Researcher: How does a nanobody grip a site where greasy side chains, which favor burial, lie beside polar ones that need water or a partner? The target is 5-hydroxyisourate hydrolase from Agaricomycetes.

Target: MSRSPITCHILDSSLGKPAAGVQVRLQECKPSTTNVDVWESLAEGETDSDGRCTNLLPVSTSLRAGGLYKMVFKVKPYFEQSDRKCFYPWVEIPFEVVNAEEHYHIPLLISPYSYTTYRGS

Starting nanobody: EVQLVESGGGVVQPGGSLRLSCAASGFTLGDYPTYWYRQAAGIERELIAAIIGPDVFLYVDSVKGRFTISRDNSENTMYLQMNSLRAEDTGLYYCARSPDPDDRSVGPEKLGSWGQGTLVTVSS

In silico complex, binder last:
Amino acid sequence: MSRSPITCHILDSSLGKPAAGVQVRLQECKPSTTNVDVWESLAEGETDSDGRCTNLLPVSTSLRAGGLYKMVFKVKPYFEQSDRKCFYPWVEIPFEVVNAEEHYHIPLLISPYSYTTYRGS
Amino acid sequence: EVQLVESGGGVVQPGGSLRLSCAASGFTLGDYPTYWYRQAAGIERELIAAIIGPDVFLYVDSVKGRFTISRDNSENTMYLQMNSLRAEDTGLYYCARSPDPDDRSVGPEKLGSWGQGTLVTVSS
């Protein structure tokens, strides 16, 4: 099955609804021999009406085995659109790509003062 | 063949407790995201709690700290322990299953299988 190699899904756990319209960014940590991590933006997107972002990278994209990536979720503007305050200016979820042939799904449950992620599929 | 049967509803005073059960047949409950919804008169069904992954639970703010969702895989049954009940908790409580083991959508139109519901009345 051909899918974008990295996808995400955001649920608003406070309301029990998809979190639509959340801006997301995918970044890759560049290999380095220094103490300074360098993150390169690979893609940007916005969650759809079901809270999903499924087309961040072209389907043909090869991930780097052993590579470090992170998703950046701009959650605060989402909460502010409904007059809710949010403790987090954004949420970052780093993850390791061990097998570049696998699909990586990054789920996120958000509320104004907590979030949860787990290894999705 | 897939069936979900809710039970345990009843009449209770504010501040009281009830435990709802959702007995599943035709599938293994632990393989799917499963949900508790409630429906008050004249209102669409609303999500209140869910088991959406291994050890991953969702509670909406209106029930967090008062309700606890759990699962007994040996009895293929999901439970909702409801404490500190309020009049606003009155409604028909449904359990539901996602259409697919990997689908974690939340929205009544997105879910594939539903029970018949069990009525909870919190009366003063």

Modeller: Every structure and outcome here comes from a prediction model, with nothing measured in an assay. Numbering is sequential along each chain, not by antibody convention.

Researcher: Take L58G, R104K and V106W. The binder's Leu58 touches target Ser13, its Arg104 hydrogen-bonds to target Tyr118, and its Val106 rests on target Leu11, Lys17 and Pro18. What happens?

Modeller: Predicted affinity decreases sharply, and no reliable pose emerges. Tryptophan may be too bulky, or glycine too small, but the swaps cannot be separated.

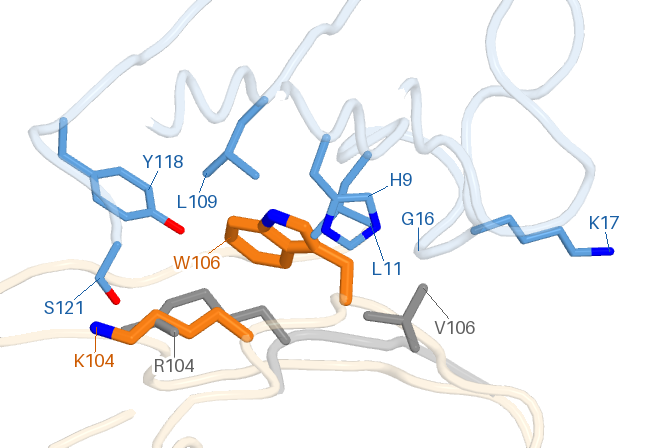
V106W and R104K overlaid on the parent pose, with old side chains gray, new ones orange and target residues, including Leu11, Lys17 and Tyr118, blue. Only one of the repeated predictions is pictured each time, with dashes for its possible hydrogen bonds; the description keeps to bonds found in a majority of the models.

Researcher: What about F57W and D102S? Binder Phe57 grazes target Leu109, and binder Asp102 hydrogen-bonds to target Ser121.

Modeller: There is a large decrease in predicted affinity. The candidate cannot be placed with confidence, so contacts offer no explanation.

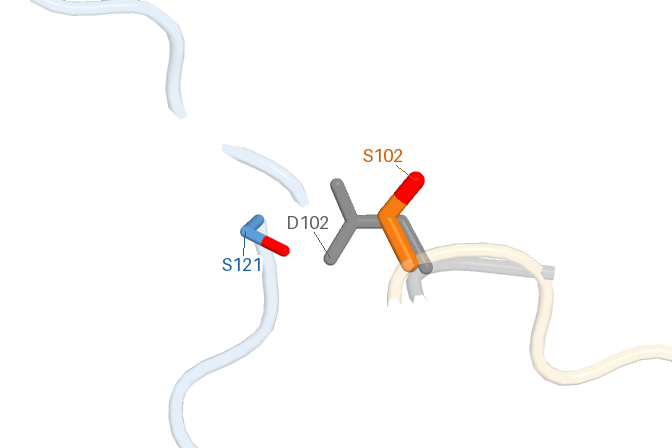
D102S overlaid on the parent pose, beside target Ser121.

Researcher: And I52Q with L58I? The original CDR2 residues lean on target Leu109 and Ser13, respectively.

Modeller: Predicted affinity decreases steeply, again without a trustworthy pose. Polar glutamine may suit Leu109 poorly, though the altered branching at 58 could also matter.

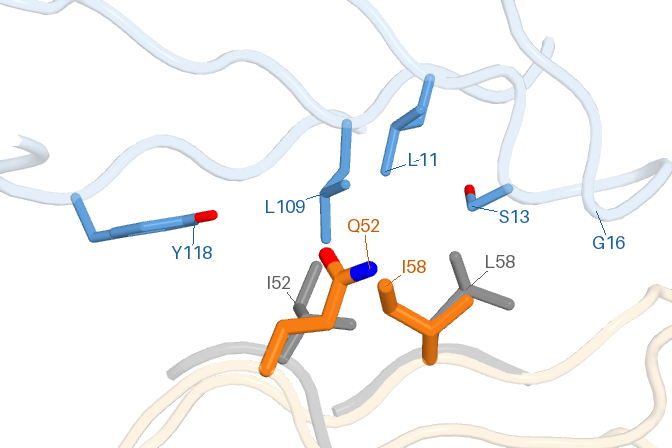
I52Q and L58I overlaid on the parent pose, near target Ser13, Leu109 and Tyr118.

Researcher: Consider T34M and R104I. Binder Thr34, in CDR1, has no stable target contact, while Arg104, in CDR3, both hydrogen-bonds to and lies against target Tyr118.

Modeller: Predicted affinity increases, and this becomes the parent sequence. Binder Ile104 settles against target His9 and Leu11, its backbone hydrogen-bonding to target His9 and Arg52. That nonpolar packing plausibly helps, although Met34, still without a steady contact, may contribute indirectly.

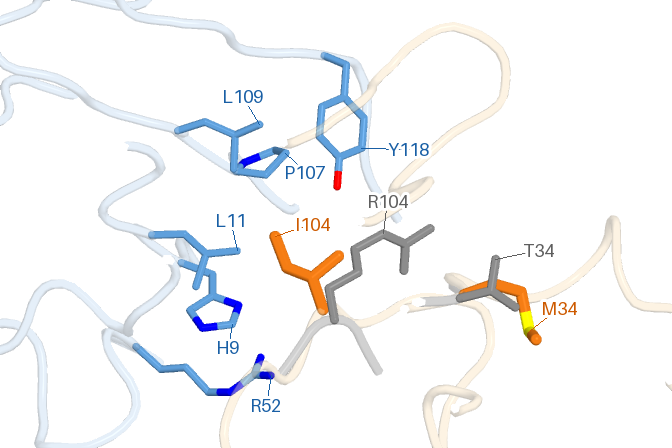
R104I and T34M, with target His9, Leu11, Arg52 and Tyr118.

Researcher: What do L29F in CDR1 and G107T in CDR3 do? Neither original residue consistently touches the target.

Modeller: They increase predicted affinity, and both carry forward. Binder Thr107 hydrogen-bonds to target Asp50, while Phe29 finds no steady partner. Binder Val60 gains packing on target Leu15, though binder Lys110 nears the like-charged target Arg52. Pairing a hydroxyl with a carboxylate may explain the gain, but neither swap is isolated.

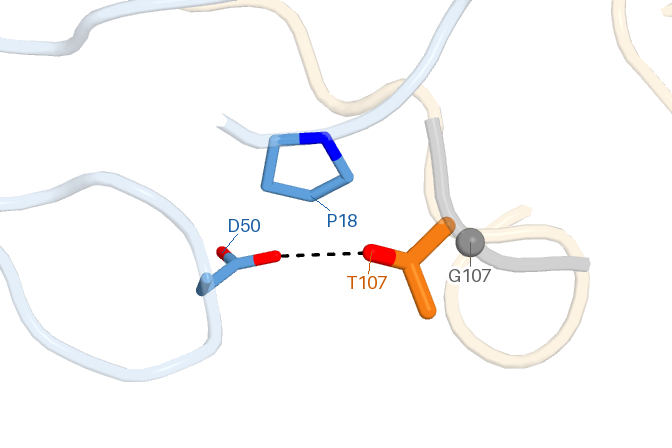
G107T beside target Pro18 and Asp50.

Researcher: How about I52T and Y59D? Binder Ile52 now contacts target Leu109 and Tyr118, and binder Tyr59 brushes target Ser13.

Modeller: Predicted affinity decreases. Thr52 keeps Tyr118 but loses Leu109, and Asp59 still only brushes Ser13. Binder Val60 also leaves target Ser14 and Leu15. Lost nonpolar packing is a likely cause, with either swap potentially responsible.

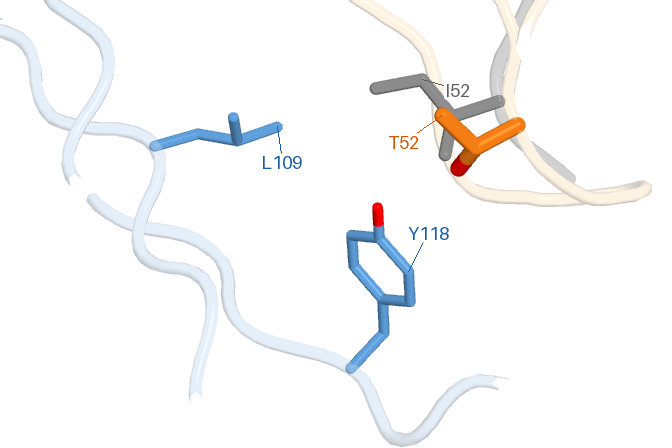
I52T beside target Leu109 and Tyr118.

Researcher: And D102G alone? Binder Asp102 hydrogen-bonds to the backbone of target Ser121.

Modeller: Predicted affinity is essentially unchanged, so the parent sequence stays. Gly102 hardly reaches Ser121, suggesting that the bond is worth little, perhaps because water serves equally well.

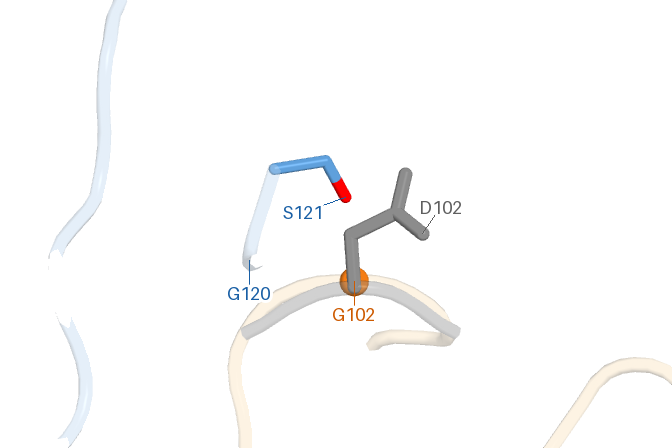
D102G beside target Gly120 and Ser121.

Researcher: What of I52L, where the binder's isoleucine sits against target Leu109 and Tyr118?

Modeller: Predicted affinity increases, and the swap is kept. Leu52 packs against Leu109 alone. Meanwhile binder Ile104 regains packing on target His9 but loses its backbone bond there, binder Ser105 bonds to target Asp50, and binder Asp103 leaves target His105. Moving the side chain's branch point may let CDR3 seat better.

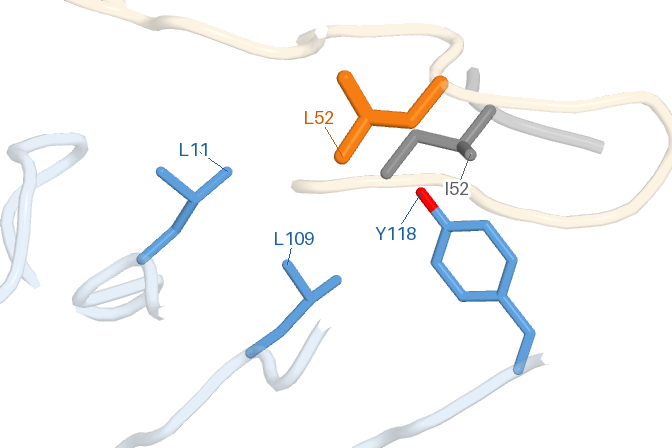
I52L among target Leu11, Leu109 and Tyr118.

Researcher: Now G53A, P99G and D102G. Binder Gly53 and Pro99 lack stable target contacts, while Asp102 touches and hydrogen-bonds to target Ser121.

Modeller: The trio increases predicted affinity and enters the parent sequence. Ala53 lays its methyl against target Tyr118, Gly99 has no steady contact, and Gly102 skims Ser121. Since D102G alone is neutral in an earlier parent, the added packing or a freer CDR3 seems the likelier cause.

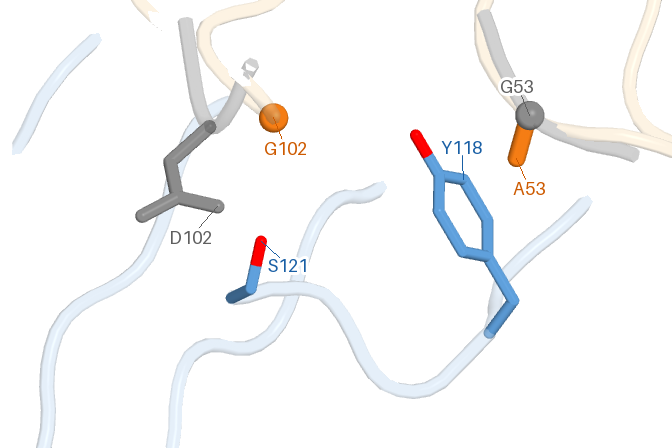
D102G and G53A, with target Tyr118 and Ser121.

Researcher: What follows from A53W and L58N? Binder Ala53 touches target Tyr118, and binder Leu58 touches target Ser13.

Modeller: A large decrease in predicted affinity. Trp53 still meets Tyr118, and Asn58 contacts target Leu11 and Ser13, bonding to the latter's backbone. But binder Ile104 loses Leu11. Either swap might disturb that hydrophobic contact, which the new bond apparently cannot replace.

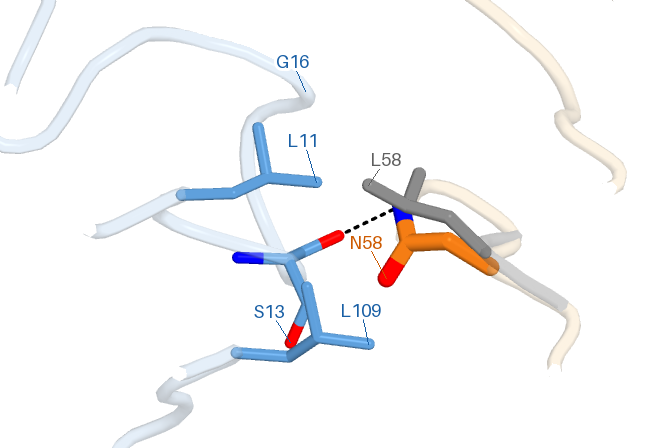
L58N near target Leu11, Ser13 and Gly16.

Researcher: Take L52F, I104N and T107Y. Binder Leu52 contacts target Leu109, binder Ile104 covers target His9 and Leu11, and binder Thr107 bonds to target Asp50.

Modeller: Predicted affinity decreases greatly. Phe52 spreads across target Leu11, Leu109 and Tyr118. Asn104 hydrogen-bonds to His9 and Tyr118 but abandons Leu11. Tyr107 lies on target Pro18 and Asp50 and bonds to the backbone of target Ser49. Binder Ser105 also loses its Asp50 bond. The losses at Leu11 and Asp50 probably outweigh the additions.

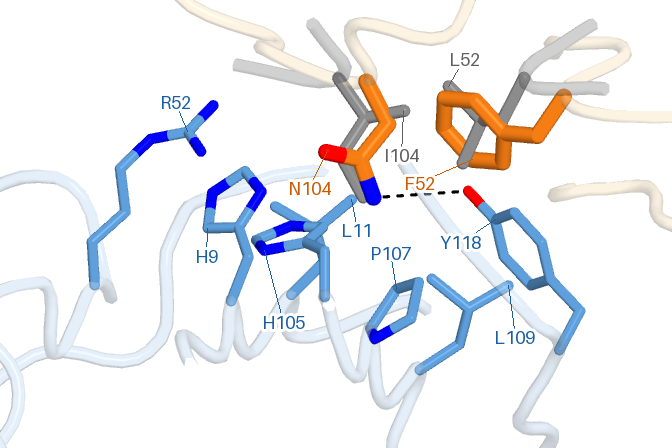
I104N and L52F among target His9, Leu11, Leu109 and Tyr118.

Researcher: What if L52I restores isoleucine where the binder's leucine meets target Leu109?

Modeller: Predicted affinity decreases. Ile52 touches target Tyr118 instead, and binder Ile104 slips off target Leu11. Leucine is thus preferred in two backgrounds, presumably for its shape, since the isomers are similarly greasy.

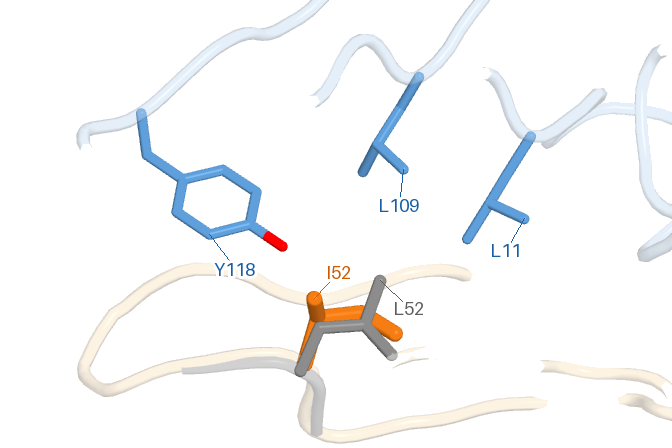
L52I among target Leu11, Leu109 and Tyr118.

Researcher: And D103I? Binder Asp103 forms a salt bridge with target Arg52.

Modeller: This single swap sharply decreases predicted affinity. Ile103 scarcely meets Arg52, and binder Ile104 gains a backbone bond to that arginine but loses target Leu11. The charge pair likely provides attraction and also positions the loop.

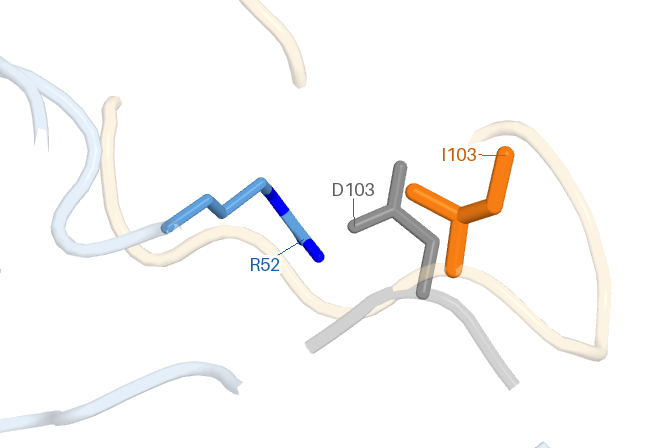
D103I beside target Arg52.

Researcher: How do L52N and S105Y fare? Binder Leu52 rests on target Leu109, and binder Ser105 hydrogen-bonds to target Asp50.

Modeller: Predicted affinity decreases by a wide margin. Asn52 merely grazes target Tyr118. Tyr105 gives up Asp50 for target His9 and Leu11, while binder Ile104 shifts from His9 to Tyr118. The ring may compete for Ile104's place, though losing Leu109 could matter as much.

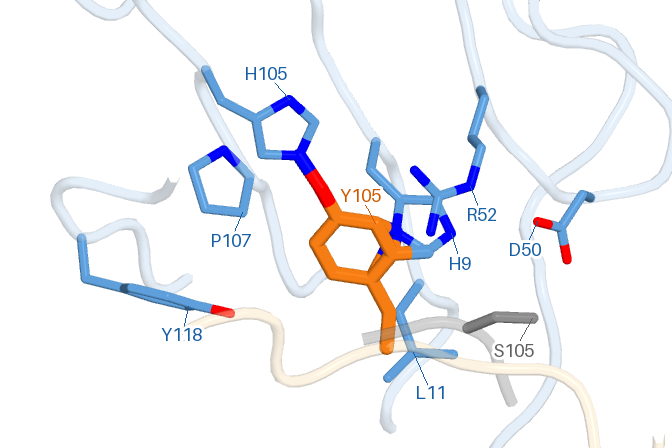
S105Y with target His9, Leu11 and Asp50.

Researcher: What about T107Y by itself, replacing the binder threonine that bonds to target Asp50?

Modeller: Predicted affinity decreases. Tyr107 lies against target Pro18, Ser49 and Asp50 and bonds to Ser49's backbone. The broader contact seems a poor trade for a short hydroxyl reaching the carboxylate.

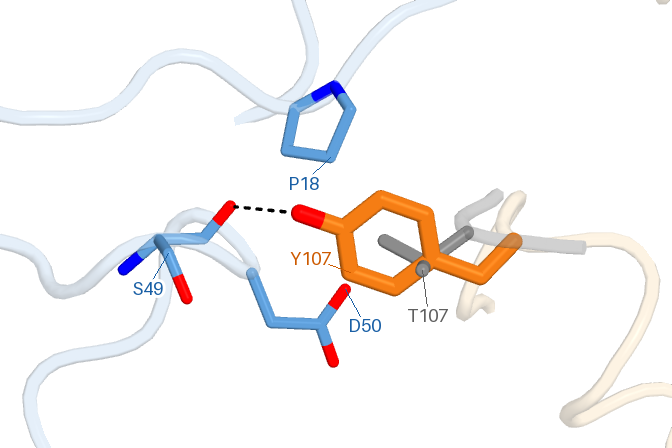
T107Y beside target Pro18, Ser49 and Asp50.

Researcher: Which candidate comes out best overall?

Modeller: The one carrying L29F, T34M, I52L, G53A, P99G, D102G, R104I and G107T. Its predicted affinity is far above the starting design's, and its interface is confidently modelled.

Final nanobody: EVQLVESGGGVVQPGGSLRLSCAASGFTFGDYPMYWYRQAAGIERELIAAILAPDVFLYVDSVKGRFTISRDNSENTMYLQMNSLRAEDTGLYYCARSGDPGDISVTPEKLGSWGQGTLVTVSS

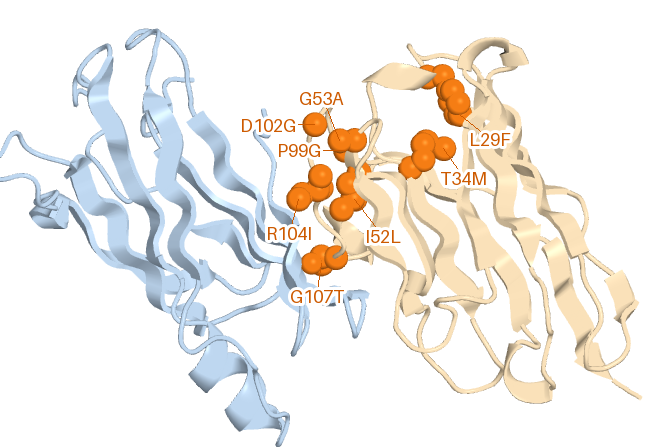
The final complex, with the target pale blue, the binder pale orange and side chains that differ from the start as orange spheres.

Researcher: So what does this target want from a binder?

Modeller: The predictions favor modest aliphatic side chains on its nonpolar surface: binder Leu52 on target Leu109, binder Ala53 and Val56 on target Tyr118, binder Ile104 on target His9 and Leu11, and binder Val106 on target Leu11, Lys17 and Pro18. Alongside, they favor an acid at binder 103 for target Arg52, and small hydroxyls at 105 and 107 for target Asp50. Binder Leu47, Leu58, Val60 and Asp61 hold the target stretch from Ser13 to Gly16, while binder 102 needs no side chain.

Single swaps support Leu52, Asp103 and Thr107 most directly; the rest relies on combined swaps or modelled contacts. The predictions argue against removing the salt bridge, making binder 52 polar, or introducing large aromatics at the interface, especially where new contacts cost the packing on target Leu11 or the bonds to target Asp50.